Mutating a nanobody against RNA polymerase subunit H

The surface this nanobody covers takes in a short strand, the end of a nearby helix with the loop that follows it, and the N-terminal tail. They belong to DNA-directed RNA polymerase subunit H from Candidatus Micrarchaeota. Every structure and binding outcome here comes from a model's prediction, not from measurement.

Target sequence: MTPADFHTSHFLVPKHEILAKSKHEEILTSLGVDAQKLPKIKLQDPQVKFLGAKDGDIVKITRKDPTKENIYYRLVVK

Starting nanobody: QVQLVESGGGSVQAGGSLRLSCAASGRTSSIAVYAWFRQAPGKERENVAVIRWEDGVTYYAESVKGRFTISRDNAKNTVYLQMNSLKPEDTAVYYCAAIGKDSDGSYSYNGEAYWGQGTQVTVSS

A model of the two together, with the target as the first chain:
């Protein structure tokens, strides 16, 4: 099995990325919001659960459509 | 590069136990998460268990919760899957997987992912 196999199985699913804690302040400042004002994603959500996410993590979600790449941030909550 | 080698697979009767091992070698210091996946013939691969390397936080698929335990040995760079109360539906090829961190410490399945070759587990009734 290879990274290409994994990438193919997730072709239609937006990329979910667990951000390093060192990036939290930068991202929150650039968005002009507190972490608590971010949209939420539950810890048990399959899209973050299998990445080993925990309460307080910030998830970067990248959705590609034919014309552009859209980026969303969500706070992982219990 | 990271290499993952699974071992411990085999045949067992329902109700029995097996312990799988996944030995990691190479640039293992950059690994954020280890996981076990399984794939039965004709079915999609499914995640079974996840362990976050830094702090040992674990997650399990509902189908195995309470029966399987993922664990680690930091000194050996080895991840284990203890499988108890095995059922015929646990029959599958089991794969060890690892997700590497990016240079800034972030990670995702779409980034640097590593896979072992798999080990067969067969549970007969």
């Amino acid at each position: 099995m290879t990274p290409a196999d994994f990438h193919t199985s997730h072709f239609l699913v937006p990329k979910h990325e667990i951000l390093a804690k060192s990036k939290h302040e930068e991202i929150l400042t650039s968005l002009g919001v507190d972490a608590q004002k971010l949209p939420k994603i539950k810890l048990q959500d399959p899209q973050v659960k299998f990445l080993g996410a925990k309460d307080g993590d910030i998830v970067k979600i990248t959705r590609k459509d034919p014309t552009k790449e859209n980026i969303y941030y969500r706070l992982v909550v219990k | 590069q990271v290499q993952l080698v699974e071992s411990g697979g085999g045949s067992v009767q329902a109700g029995g136990s097996l312990r799988l091992s996944c030995a990691a070698s190479g640039r293992t210091s950059s690994i954020a998460v280890y996981a076990w996946f399984r794939q039965a013939p004709g079915k999609e691969r499914e995640n079974v268990a996840v362990i976050r390397w830094e702090d040992g936080v674990t997650y399990y698929a509902e189908s195995v919760k309470g029966r399987f335990t993922i664990s680690r040995d930091n000194a050996k760079n080895t991840v284990y899957l203890q499988m108890n109360s095995l059922k015929p539906e646990d029959t599958a090829v089991y794969y060890c997987a690892a997700i590497g961190k990016d240079s800034d410490g972030s990670y995702s399945y779409n980034g640097e992912a590593y896979w072992g070759q798999g080990t067969q587990v067969t549970v007969s009734s």

Numbering runs sequentially along each chain, not by an antibody scheme. At the start, the binder's CDR3 lies along the target's K15 to A20, its CDR2 faces K49 to D57, and its framework meets M1 and F6 in the tail. Each mutant is compared with the working design, meaning the best so far.

1. Y107G removes a CDR3 ring that rests on the target's I18 and L51 and hydrogen-bonds to the L51 backbone, while its own backbone pairs with I18. The mutant is predicted to bind far less strongly than the working design. The model cannot place it reliably, probably because glycine both strips away hydrophobic contact and loosens the loop.

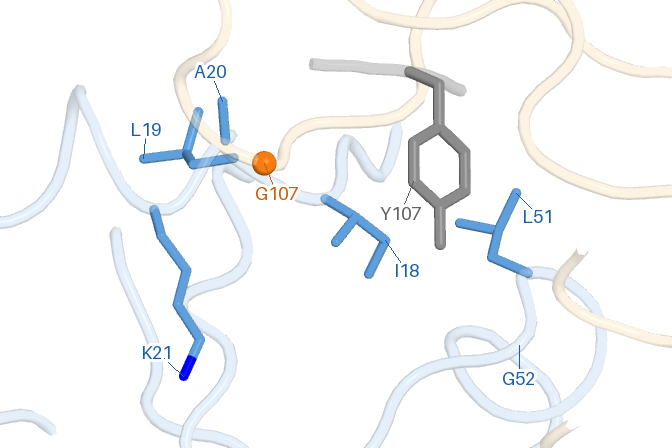
Y107G laid onto the earlier pose near I18 and L51, with the old side chain gray, the new one orange and target residues blue. Dashes in these pictures mark polar contacts in a single prediction; the text follows the consensus of the predictions, so the two can differ.

2. R52N changes a CDR2 arginine that forms a salt bridge with the target's D57, hydrogen-bonds to the G52 backbone and lies against the like-charged K54. Once it is made, the predicted interaction is about the same. Asparagine only grazes G52 and K54, while the binder's Y60 gains a backbone hydrogen bond to the target's K49. Relief from repulsion may offset the lost salt bridge. R52 stays.

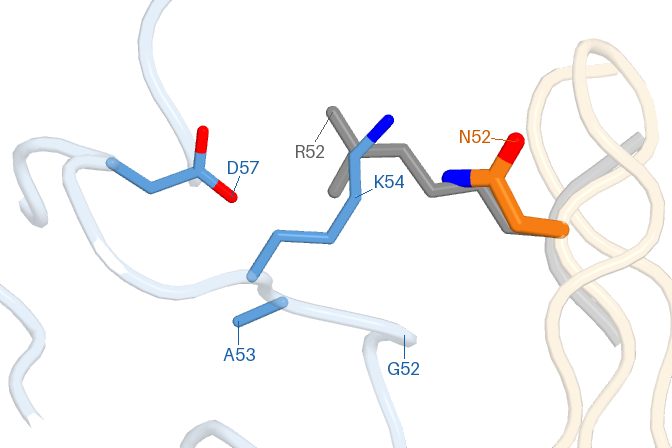
R52N beside the target's G52, K54 and D57.

3. G105R puts a long side chain on a CDR3 glycine that just brushes the target's A20. With it present, the binder's hold is expected to loosen sharply. No dependable binding arrangement emerges. The loop may need glycine's flexibility, or arginine may sit badly near the target's lysines.

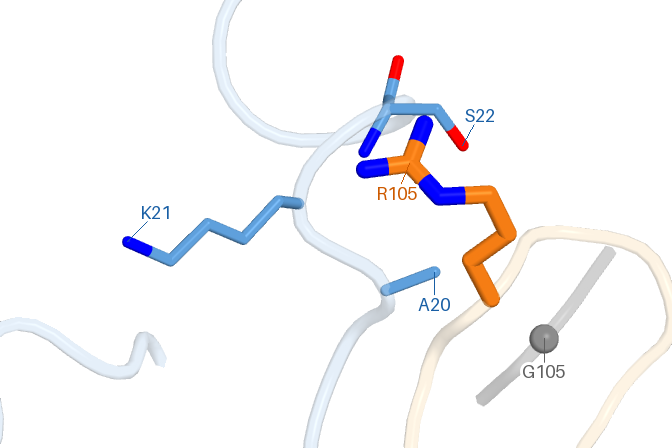
G105R laid onto the earlier pose near the target's A20, K21 and S22.

4. S106W enlarges a CDR3 serine that touches the target's E17 and L19 and hydrogen-bonds to the A20 backbone. From what the model says, it likely has little effect on binding. Tryptophan loses that bond but reaches further, to target residues including I58, V59, K60 and Y73. The binder's G105 now bonds to A20 and its E54 to K21, while its N47 and V50 leave the target's F50. Gains and losses seem to cancel, and S106 stays.

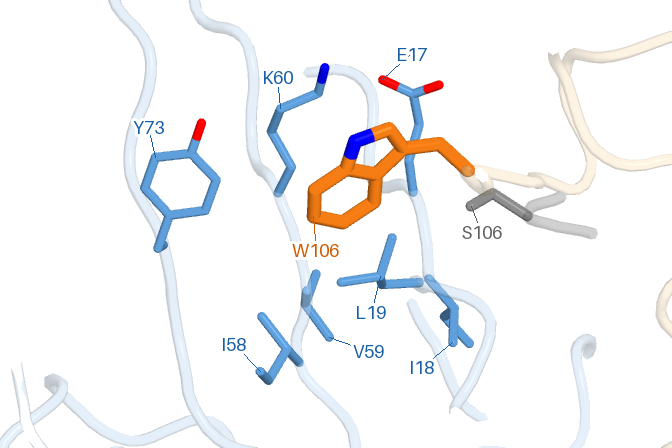
S106W among the target's E17, L19, I58, K60 and Y73.

5. S108T adds a methyl to a CDR3 serine lying against the target's K15 and E17. Predicted binding is impaired. Threonine keeps both contacts and even adds a hydrogen bond to the H16 backbone, so the contacts don't explain the drop.

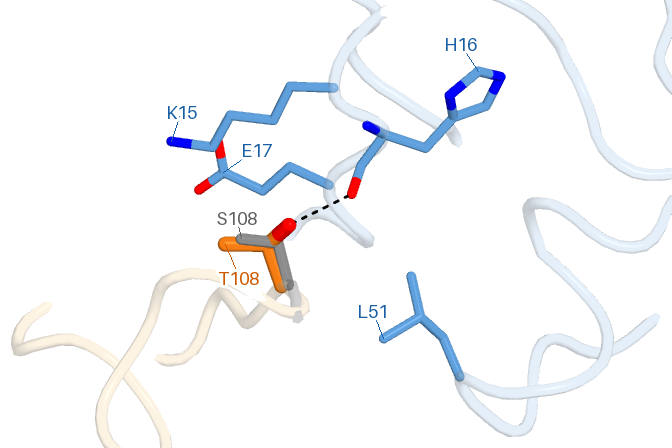
S108T against the target's K15, H16 and E17.

6. R52E reverses the charge of the arginine that bridges to the target's D57 and lies by K54. In the model, this mutant seems to bind much less strongly and has no trustworthy placement. Since neutral asparagine is tolerated, the likely trouble is a negative charge close to the target's D57 and the binder's own D55.

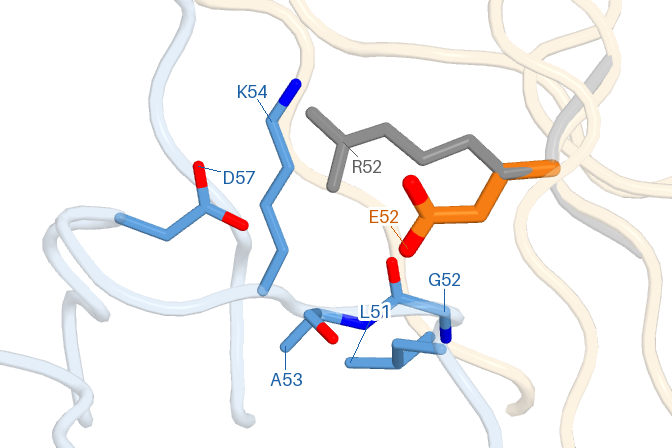
R52E laid onto the earlier pose near the target's K54 and D57.

7. V50G removes a CDR2 side chain that presses against the target's F50. Once it is made, the predicted interaction is strengthened. Glycine makes no lasting contact itself, but the nanobody shifts: its Y59 now rests on F50 and hydrogen-bonds to that residue's backbone, its Y60 bonds to K49, and its W115 leaves M1. Valine was probably keeping the helix from settling in. This mutant becomes the working design.

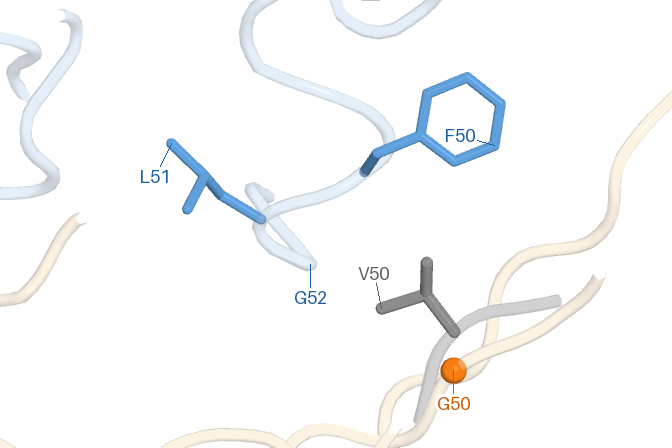
V50G facing the target's F50, L51 and G52.

8. S106D puts an acid in place of the serine that touches the target's E17 and L19 and bonds to A20. With it present, the modelled hold loosens greatly. The complex no longer has a reliable geometry, perhaps because the new charge is repelled by E17.

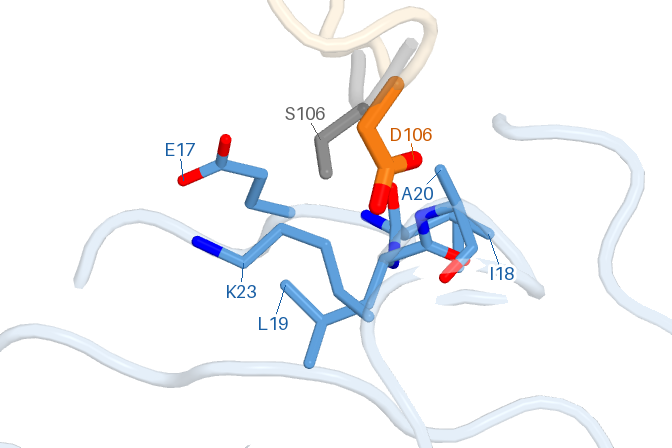
S106D laid onto the earlier pose near the target's E17, L19 and A20.

9. S106T keeps the hydroxyl of that same serine, beside the target's E17, L19 and A20, and adds a methyl. The model says it likely diminishes binding a great deal. Threonine retains all the serine's contacts, and the binder's D104 even moves away from the like-charged E17. Nothing in these contacts accounts for the loss.

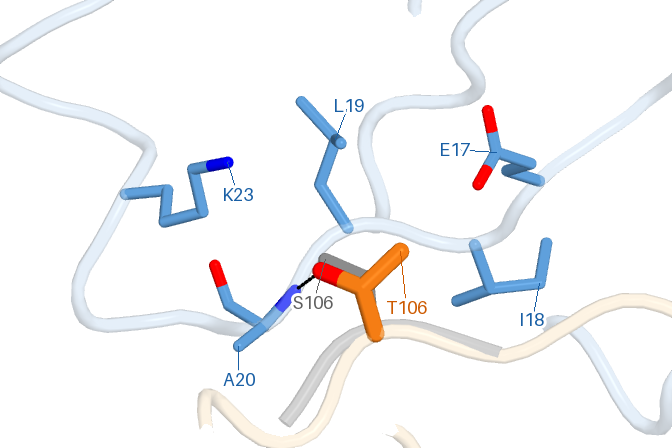
S106T beside the target's E17, L19 and A20.

10. Y109N shrinks a CDR3 tyrosine that now touches the target's H7 and L51 and hydrogen-bonds to the F50 backbone. Predicted binding is greatly improved. Asparagine hydrogen-bonds to the backbone of P14 and H16, pairs its own backbone with H7 and H16, and nestles against K15, H16 and L51. The binder's A35, V57 and A61 also gain contact with the target's F6, K54 and F50, respectively. A compact amide plausibly lets the loop lie closer and satisfy exposed backbone groups. The working design now carries V50G and Y109N.

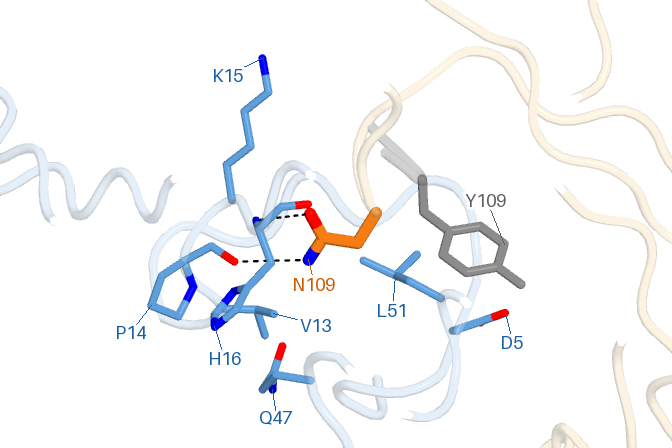
Y109N among the target's P14, K15, H16 and L51.

11. I99T makes a CDR3 residue that leans on the target's F6 smaller and more polar. The mutant is predicted to bind less strongly than the working design. Threonine fails to keep hold of F6, and the binder's A61 loses F50. The aromatic ring probably needs a larger hydrophobic partner.

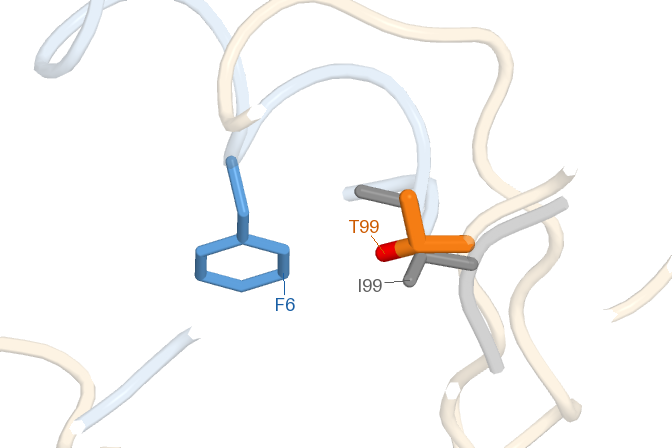
I99T next to the target's F6.

12. S108A takes the hydroxyl off the serine against the target's K15 and E17. Once it is made, the computed interaction is badly undermined. Alanine still touches both, but the binder loses contacts elsewhere: A61 with F50, A97 with F6, and the E62 salt bridge with K49. As threonine also fares worse, serine's combination of small size and polarity may help seat the loop.

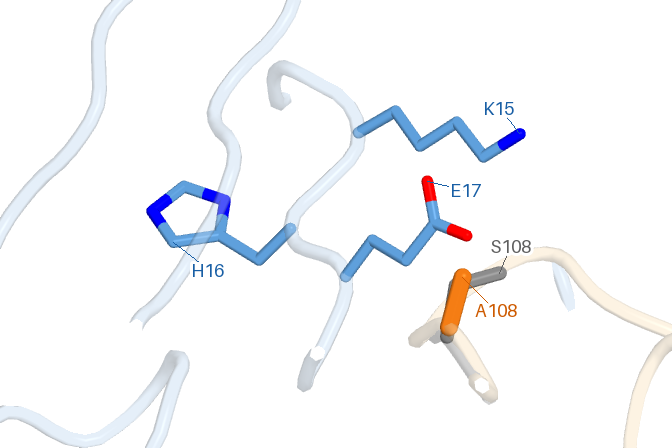
S108A against the target's K15, H16 and E17.

13. Y59V replaces a CDR2 ring that covers the target's K49, F50 and G52 and hydrogen-bonds to the F50 backbone. With it present, the hold is expected to loosen markedly. Valine still touches K49 and F50 but loses G52 and the hydrogen bond, and the binder's V57, A61 and E62 lose their target contacts too. Tyrosine's reach and hydroxyl likely steady this whole side.

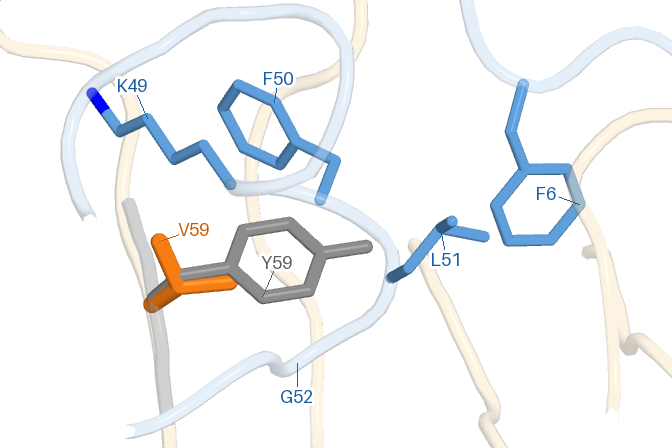
Y59V by the target's K49, F50 and G52.

14. S106K brings a positive charge to the serine position touching the target's E17, L19 and A20. According to the model, it likely weakens binding severely. No convincing complex forms, so charge complementarity with E17 appears not to be enough.

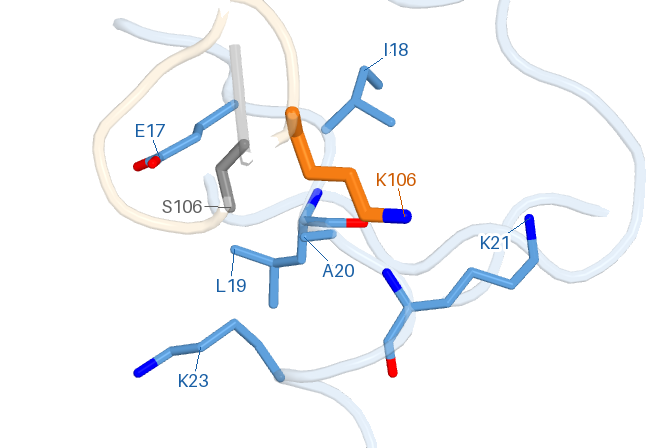
S106K laid onto the earlier pose near the target's E17, A20 and K23.

15. Y107D swaps the ring resting on the target's I18 and L51 for a short acid. Predicted binding is heavily impaired, and the model finds no arrangement it trusts. Together with the glycine result, this suggests the patch needs a large, mostly nonpolar side chain.

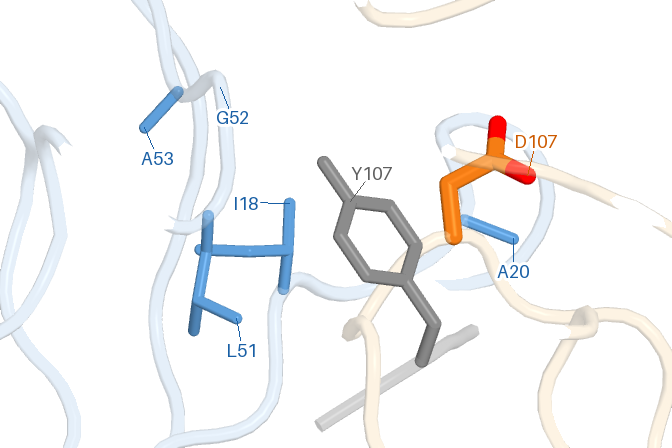
Y107D laid onto the earlier pose near the target's I18 and L51.

16. S106L tries a hydrophobic side chain in place of the serine that touches the target's E17 and L19 and bonds to A20. This mutant seems, in the model, to bind far less strongly, and its placement is uncertain. Neither size nor loss of the hydroxyl explains the whole series, since threonine fares badly and tryptophan breaks even. Tryptophan may compensate with its extra reach, though it was tried only on the starting design.

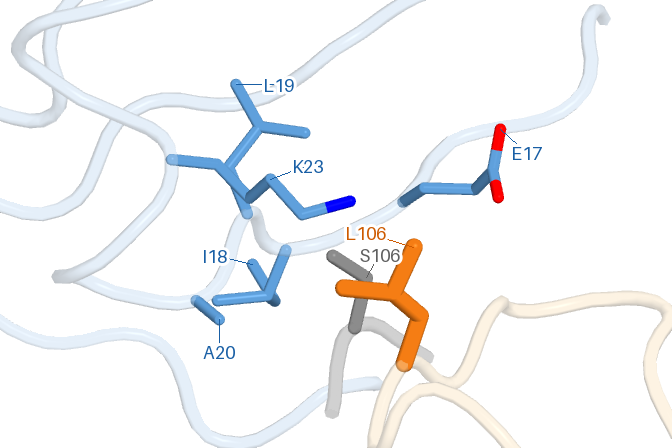
S106L laid onto the earlier pose near the target's E17, L19 and A20.

The best design overall carries V50G and Y109N. It is predicted to bind far better than the start, with a confidently modelled interface.

Final nanobody: QVQLVESGGGSVQAGGSLRLSCAASGRTSSIAVYAWFRQAPGKERENVAGIRWEDGVTYYAESVKGRFTISRDNAKNTVYLQMNSLKPEDTAVYYCAAIGKDSDGSYSNNGEAYWGQGTQVTVSS

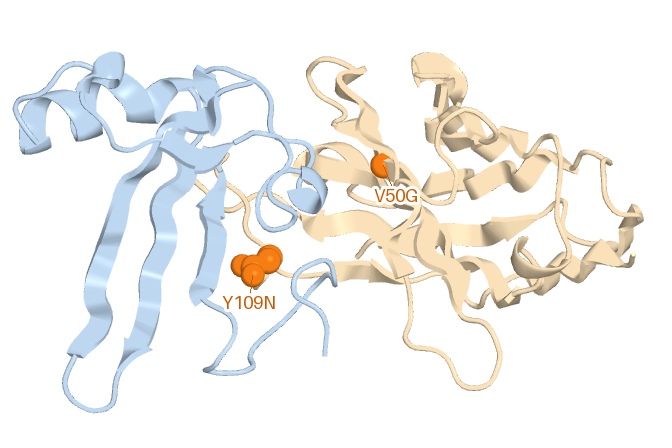
The final complex, with the target pale blue, the binder pale orange and the mutated positions as orange spheres.

Along the target's P14 to A20 stretch, the predictions favor a CDR3 that bonds to the backbone: asparagine at binder position 109, serine at 106 and 108, and glycine over arginine at 105. The binder's Y107 should stay to cover the target's I18 and L51, and its I99 to meet F6. At the target's helix, they favor room at binder position 50, with Y59 lying on F50. Position 52 accepts arginine or asparagine. They argue against acids at 52, 106 and 107, against shrinking Y59, I99 or Y107, and against assuming that serine to threonine is a safe swap.